# Reading substitutions in a nanobody against an MPN domain protein

A leucine on a target helix sits amid the modelled binding site, touched by both the nanobody's CDR3 and its framework. The target is an MPN domain-containing protein from Chloroflexota.

Target sequence: MNQPPVSISREILEKIYRLARLGFPNEICGWLRGDSEKKIINEIRPAENVYNSNNHPVTLDRTSETAYVISSKDVLHMNAQMEEINPPLVIYHSHPNGKAYFSETDKVVATDPWNEGPSYPVQQLVVGIDSKIVQESRLYSWDDKEKEFIEVRYYEGGDF

Starting nanobody: QVQLVESGGGMVQPGGSLRLSCAASGFTYDNYDDSWVRRAPGKGPEWVSTIRGSDGTPSYADSVKGRFTISRDNAKNTLYLQMNSLKPEDTALYYCARVDYYNTFGLSVHWGQGTQVTVSS

A model of the two together, with the target as the first chain:
């Protein structure tokens, strides 16, 4: 699926940036709903990040980069909304290292277990935030031809 | 291939009890949370309860706290919801759902077909 980038207004983006500041240094996550035909975001749905290396039966391969896990309650809510008129169009999360690149870990987790496509038909917004400011954010979309997520938008950060 | 099958629904008087079951089969992953979600007539889905796969910790919606108990028998791969002190507003189609935490997003979601619970005098 090769979809054009959804439209995210600066007002909505700055709300996400404020959420990222409030959660810093922890990663934040959630999803954005909108008009699927017009590709315009109109609602922010913050989610609970339940990542806890002691309570999650994951992973010998943890890096100094943080991780996030959307709570199952929020995942079920997002999943149910996929069938609604104003469905989820973007999943967002923050990187507390200031970098909005879509890491190899991000790519693996956003792709279904059978590597046939994205886990959800949504774009991925990454917000790079550090101790001083929101450095940048970037929007990624699945490219069916390349079988990978590619960057489709860059957004400037700000003093948040 | 993967399947969740609910059972145990039915008609019951206010104040009564029911026990719902959800039998899981065909799953190859062990890292999951199990939930009950209900949908009342003409309404959207309402989360009821979750039991965490990693440590068995339950959580409940405020509307059911103290009346409903979620549990899981891992040997039988079966999820339960004990519903006590039932009220007419508990009338709904009850679904079990499994979220496989294969990766950071927890994005693999499976639903059962639902079992009807009707509470009326």
């Amino acid at each position: 699926m090769n979809q054009p980038p959804v439209s995210i207004s600066r007002e909505i983006l700055e709300k996400i940036y404020r959420l990222a500041r409030l959660g810093f240094p922890n990663e934040i996550c959630g999803w954005l709903r909108g008009d699927s035909e017009k590709k315009i975001i109109n609602e922010i749905r913050p989610a609970e990040n339940v990542y806890n290396s002691n309570n999650h039966p994951v992973t010998l391969d943890r890096t100094s980069e943080t991780a996030y896990v959307i709570s199952s309650k929020d995942v079920l809510h997002m999943n149910a909304q996929m069938e609604e008129i104003n469905p989820p169009l973007v999943i967002y999360h923050s990187h507390p290292n200031g970098k909005a690149y879509f890491s190899e870990t991000d790519k693996v987790v956003a792709t279904d277990p059978w590597n046939e496509g994205p886990s959800y038909p949504v774009q991925q917004l990454v917000v790079g935030i550090d101790s001083k400011i929101v450095q940048e954010s970037r929007l990624y979309s699945w490219d069916d031809k390349e079988k990978e997520f590619i960057e489709v938008r860059y957004y400037e950060g700000g003093d948040f | 291939q993967v399947q969740l099958v609910e059972s145990g629904g039915g008609m019951v008087q206010p104040g009564g009890s029911l026990r719902l079951s959800c039998a899981a089969s065909g799953f190859t992953y062990d890292n999951y949370d199990d939930s009950w979600v209900r949908r009342a007539p003409g309404k959207g889905p309402e989360w009821v309860s979750t039991i965490r796969g990693s440590d068995g910790t339950p959580s409940y919606a405020d509307s059911v706290k103290g009346r409903f108990t979620i549990s899981r028998d891992n040997a039988k791969n079966t999820l339960y919801l004990q519903m006590n002190s039932l009220k007419p507003e508990d009338t709904a189609l009850y679904y079990c759902a499994r979220v496989d935490y294969y990766n950071t997003f927890g994005l693999s979601v499976h639903w059962g077909q639902g079992t009807q619970v009707t509470v009326s005098s």

That leucine is L76, with numbering sequential along each chain rather than by an antibody scheme. Every structure and every effect on binding here is a computational prediction, not a measurement.

## N31E and V99I

Given N31E and V99I, the binder will likely bind worse than the starting design. In CDR1, N31 rests on target P57, while V99 in CDR3 meets target S72, V75 and L76. The variant cannot be placed reliably, and either the new charge or the extra bulk could be responsible.

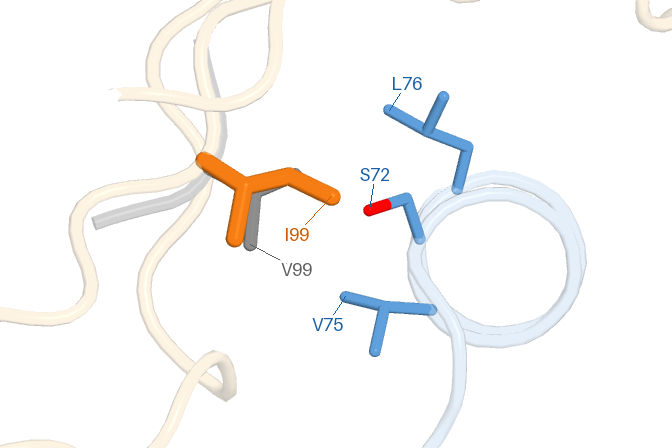
V99I beside target S72, V75 and L76, with the old side chain gray, the new one orange and the target's residues blue. Throughout, dashed lines are the polar contacts of just the one model drawn; some don't hold up in repeat predictions, and the text doesn't count them.

## A97E and Y101W

As a result of A97E and Y101W, predicted affinity falls sharply. Binder A97 lies against target L76, and Y101 touches target H56, V69 and S72, hydrogen-bonding to the S72 backbone. No dependable pose emerges. A charge beside leucine and a larger ring are both plausible costs.

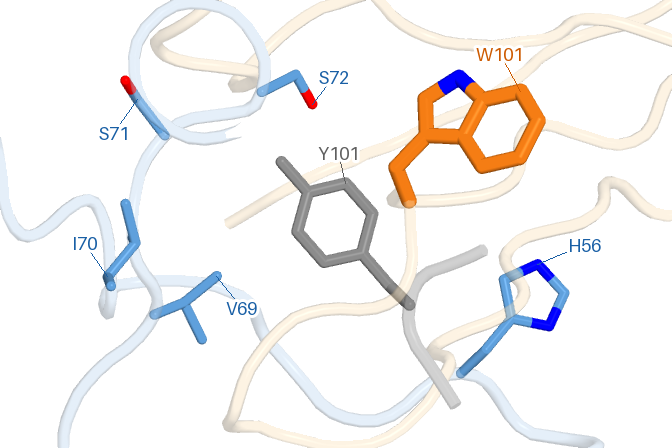
Y101W with target H56, V69 and S72.

## Y101F and N103T

The affinity prediction for Y101F with N103T is a decline from the starting design. Phenylalanine keeps the ring but lacks the hydrogen-bonding hydroxyl, and binder N103 has no steady contact to lose. Suspicion falls on position 101, though the substitutions are not separated and the new contacts are uncertain.

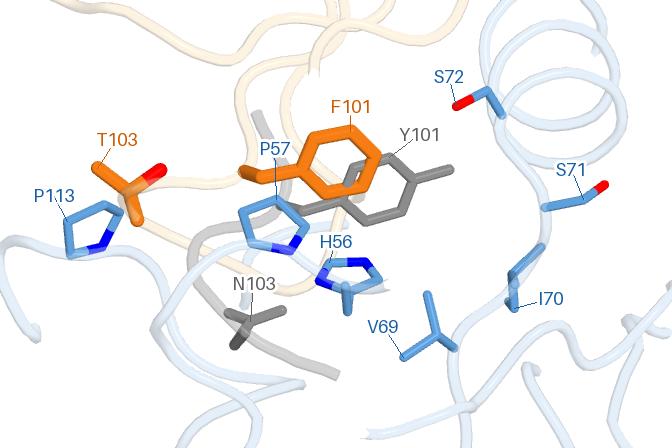
Y101F and N103T with target H56, P57, V69, S72 and P113.

## D33T

With D33T in place, the binder is expected to bind far worse. D33 in CDR1 packs against target S72 and hydrogen-bonds to it. The new geometry is unresolved, but a short, neutral threonine probably cannot replace the carboxylate as the serine's partner.

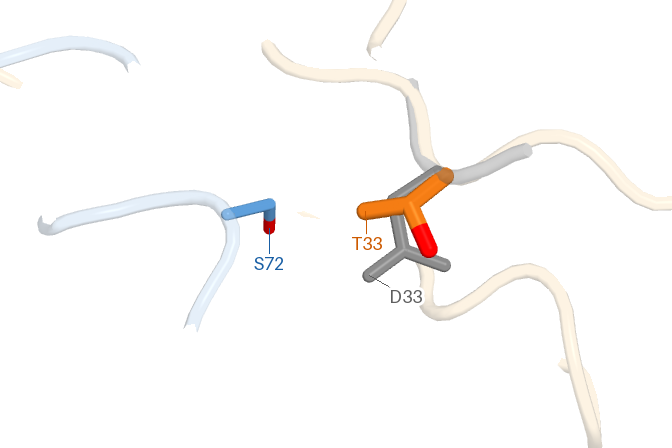
D33T laid onto the earlier design's pose, beside target S72.

## A97K

Following A97K, the target is predicted to be bound far more weakly. A methyl group against target L76 becomes a long, charged chain. With no trustworthy pose, the explanation is an inference: this spot seems to suit a small, nonpolar residue.

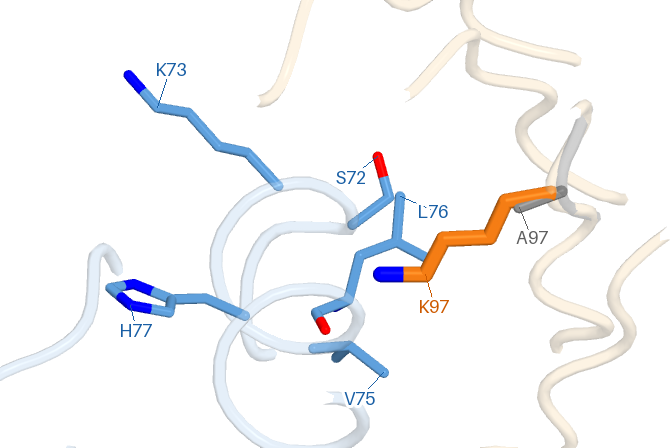
A97K laid onto the earlier design's pose, near target K73, V75 and L76.

## L107F

Given L107F, the binder is predicted to bind better. In CDR3, L107 packs against target Y120 and hydrogen-bonds to it through the backbone. F107 loses that bond but touches both Y120 and target V75, suggesting that the broader ring covers this hydrophobic patch more fully. Elsewhere, binder F105 gains target T105, while Y101 leaves target H56. L107F is carried forward in the best design so far.

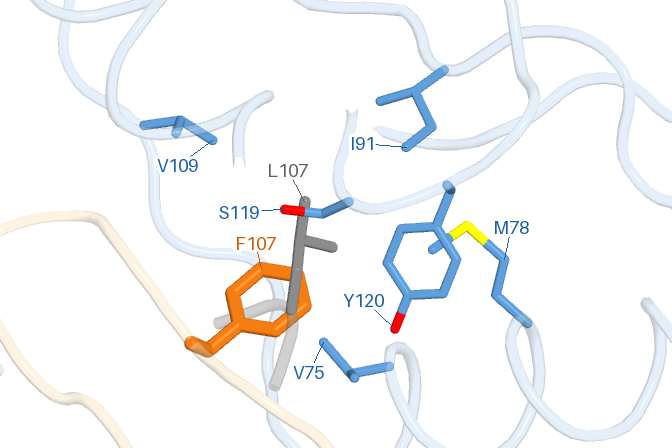
L107F among target V75, M78, I91 and Y120.

## D33Y and V109S

With D33Y and V109S, computed affinity drops far below that of the L107F design. A bulky ring replaces the aspartate bonded to target S72, and serine trims the CDR3 valine lying against target N79. The variant has no reliable placement, so the blame cannot be divided.

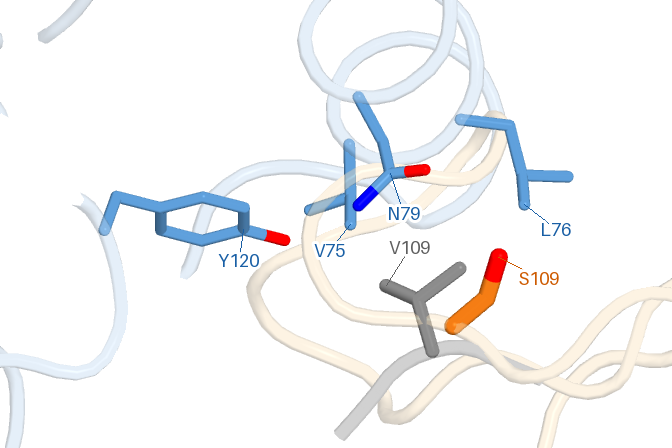
Binder V109S laid onto the earlier design's pose, near target V75, L76 and N79.

## Y101S

The affinity prediction for Y101S is a steep decline from the best design so far. There, Y101 packs against target V69 and hydrogen-bonds to the backbone of target I70 and S72. Serine's contacts are uncertain, but a hydroxyl without the ring's reach and surface appears insufficient.

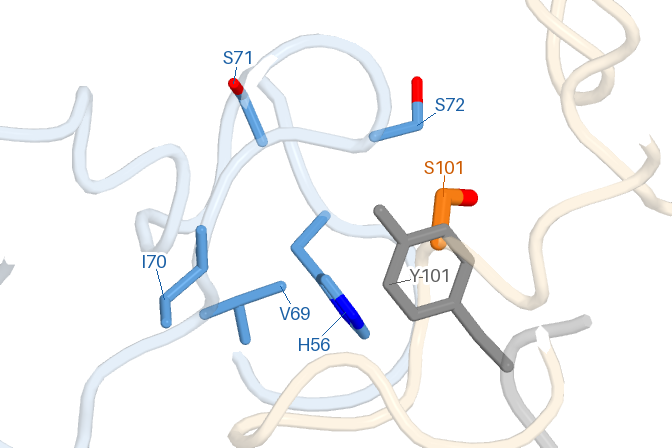
Y101S laid onto the earlier design's pose, with target V69, I70 and S72.

## S35P

With S35P in place, modelled binding is far weaker. Binder S35 only grazes target L76, so that contact does not explain the result, and the variant's pose is unsettled. Proline removes a backbone hydrogen-bond donor and may distort the strand at the end of CDR1.

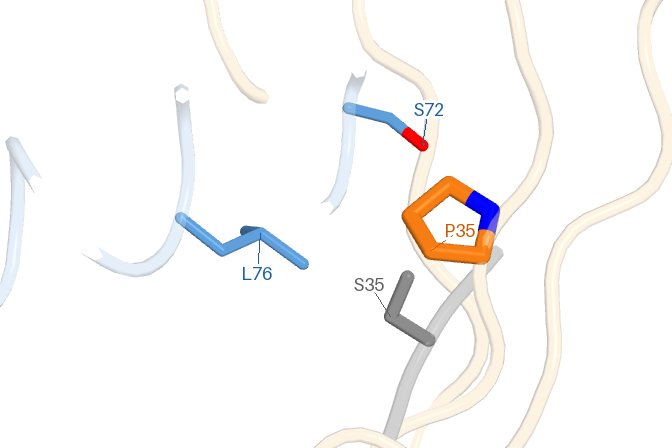
S35P with target S72 and L76.

## A97L and Y101V

Following A97L and Y101V, binding is expected to be far worse than for the best design so far. Leucine may crowd target L76 where alanine fits, while valine lacks the ring and hydroxyl that tyrosine presents to target V69, I70 and S72. Neither effect is isolated, and no firm pose distinguishes them.

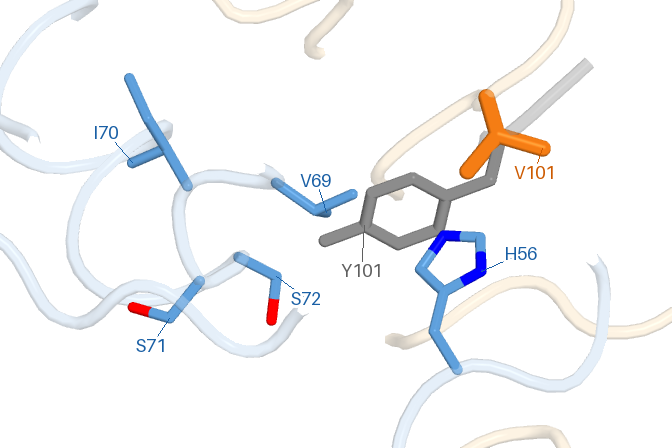
Y101V laid onto the earlier design's pose, with target V69, I70 and S72.

## F105E and V109I

Given F105E and V109I, the binder is predicted to bind worse. F105 in CDR3 lies against target Y51, A67, T105 and V109. Glutamate touches target Y68 and V109 and forms a salt bridge with R62, but also approaches the target's acidic E27 and D106. Repulsion and lost aromatic packing may outweigh the bridge.

Binder I109 keeps target N79 and adds V75 and L76, while framework W111 loses its hydrogen bond to N79. Either substitution could contribute to the decline.

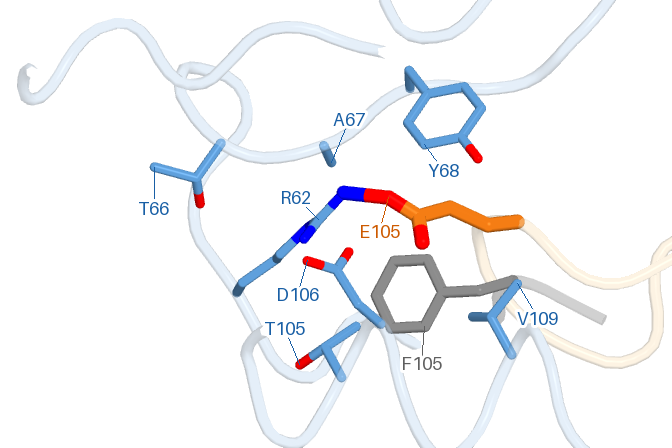
F105E among target R62, Y68, D106 and V109.

## N31V and G106Q

As a result of N31V and G106Q, predicted affinity rises sharply. Where N31 only brushes target P57 and V58, valine packs against both, matching their nonpolar character. G106 has no steady contact, whereas glutamine reaches target V108 and P113.

The framework also engages further, with V37 meeting target L76 and P45 meeting target H77 and Q81. Binder Y101 loses its bond to the target S72 backbone, and F107 leaves target Y120. Broader packing plausibly outweighs these losses, though neither substitution can be credited alone. Both join L107F in the best design so far.

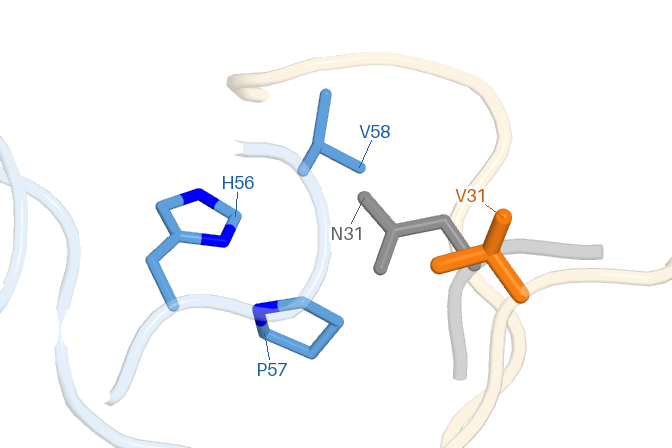
N31V beside target H56, P57 and V58.

## S35G and R52S

The affinity prediction for S35G with R52S is about level with the best design so far. Position 35 grazes target L76 either way. In CDR2, R52 hydrogen-bonds to the target N55 backbone and rests on P57, whereas serine hardly reaches N55.

Binder P45 trades target H77 for E84, V37 leaves target L76, and R39 loses its bond to the target A80 backbone. These contacts seem dispensable here, or their loss is offset. Neither substitution is kept.

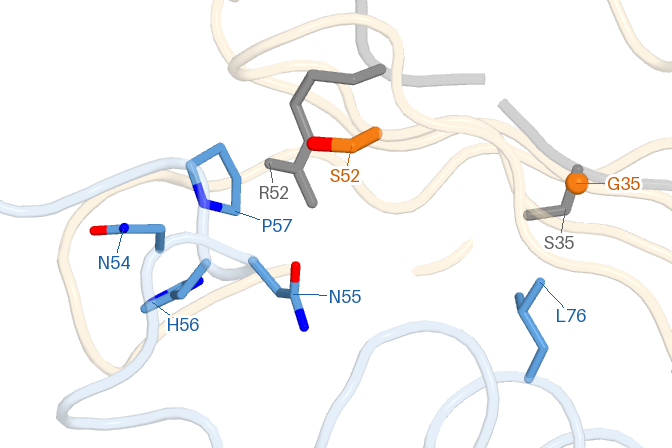
R52S and S35G with target N55, P57 and L76.

## T104P and F105N

With T104P and F105N in place, the binder is expected to bind far worse. T104 touches target Y51 and R62 and hydrogen-bonds with H56 and D61. Proline loses those bonds and meets target L60 and V69 instead.

F105 spans target Y51, A67, V69, T105, V108 and V109. Asparagine packs against target Y68, V69 and V109 and bonds to the Y68 and I70 backbone. Binder Y101 gains bonds to the target backbone too, but some framework contacts go. The new polar bonds apparently cannot repay the combined losses.

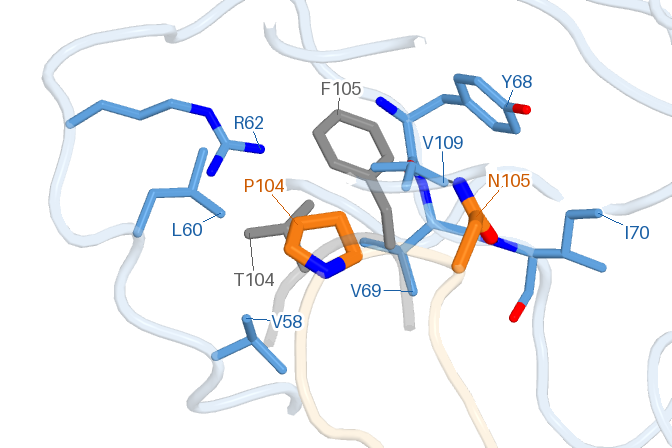
F105N and T104P near target L60, R62, Y68 and V69, with the old binder laid onto the new pose.

## Y101N

Following Y101N, predicted binding is far weaker than for the best design so far, in which the ring lies against target H56, P57 and V58. Asparagine touches target V69 and hydrogen-bonds with H56, I70 and S72. The pose shifts, and despite some new CDR3 contacts, binder V37 leaves target L76 and R39 loses target A80 and E84. The tyrosine may help position the whole nanobody.

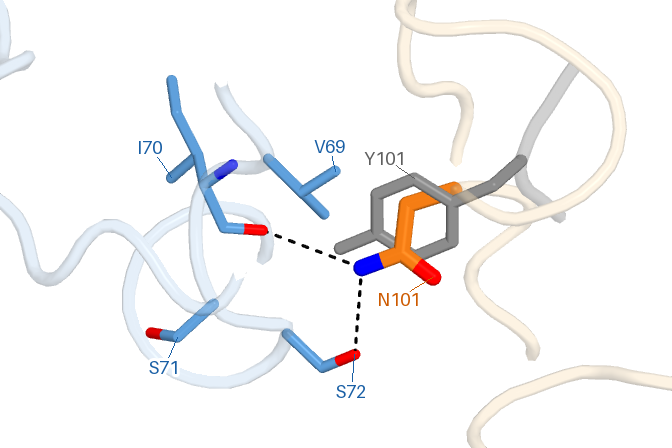
Y101N near target V69, I70 and S72, with the old binder laid onto the new pose.

## The design with N31V, G106Q and L107F

The best design overall carries these three substitutions. It is predicted to bind far better than the start, with moderate confidence in the modelled interface.

Final sequence: QVQLVESGGGMVQPGGSLRLSCAASGFTYDVYDDSWVRRAPGKGPEWVSTIRGSDGTPSYADSVKGRFTISRDNAKNTLYLQMNSLKPEDTALYYCARVDYYNTFQFSVHWGQGTQVTVSS

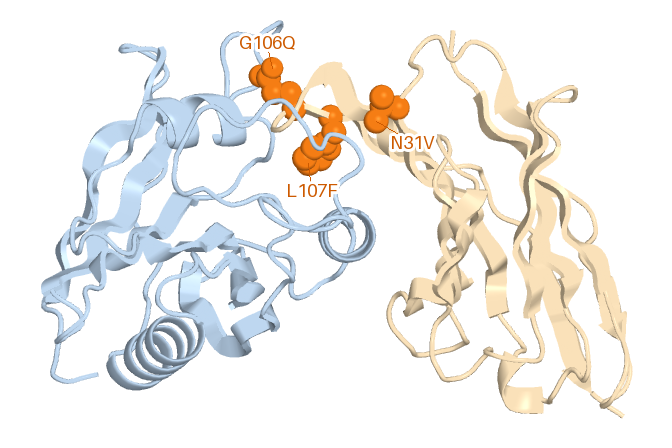
The final complex, with the target pale blue, the binder pale orange and the N31V, G106Q and L107F side chains as orange spheres.

## What this target wants from a binder

Along the target helix from S72 to Q81, the predictions favor a binder with aspartate at 33 to bond with S72, a small alanine at 97 against L76, and phenylalanine at 107 against V75. Framework V37, P45 and W111 extend this packing.

Around target H56, P57 and V58, they favor tyrosine at 101, where every replacement tried fares worse, alone or paired. Valine at 31 and glutamine at 106 are favored as a pair, with the glutamine reaching target V108 and P113. Binder T104 and an aromatic F105 appear worth keeping, although that evidence also comes from paired substitutions.

The predictions argue against charge or bulk at 97, proline at 35, losing the carboxylate at 33, and trading the rings at 101 or 105 for smaller polar side chains, even ones that add hydrogen bonds or a salt bridge.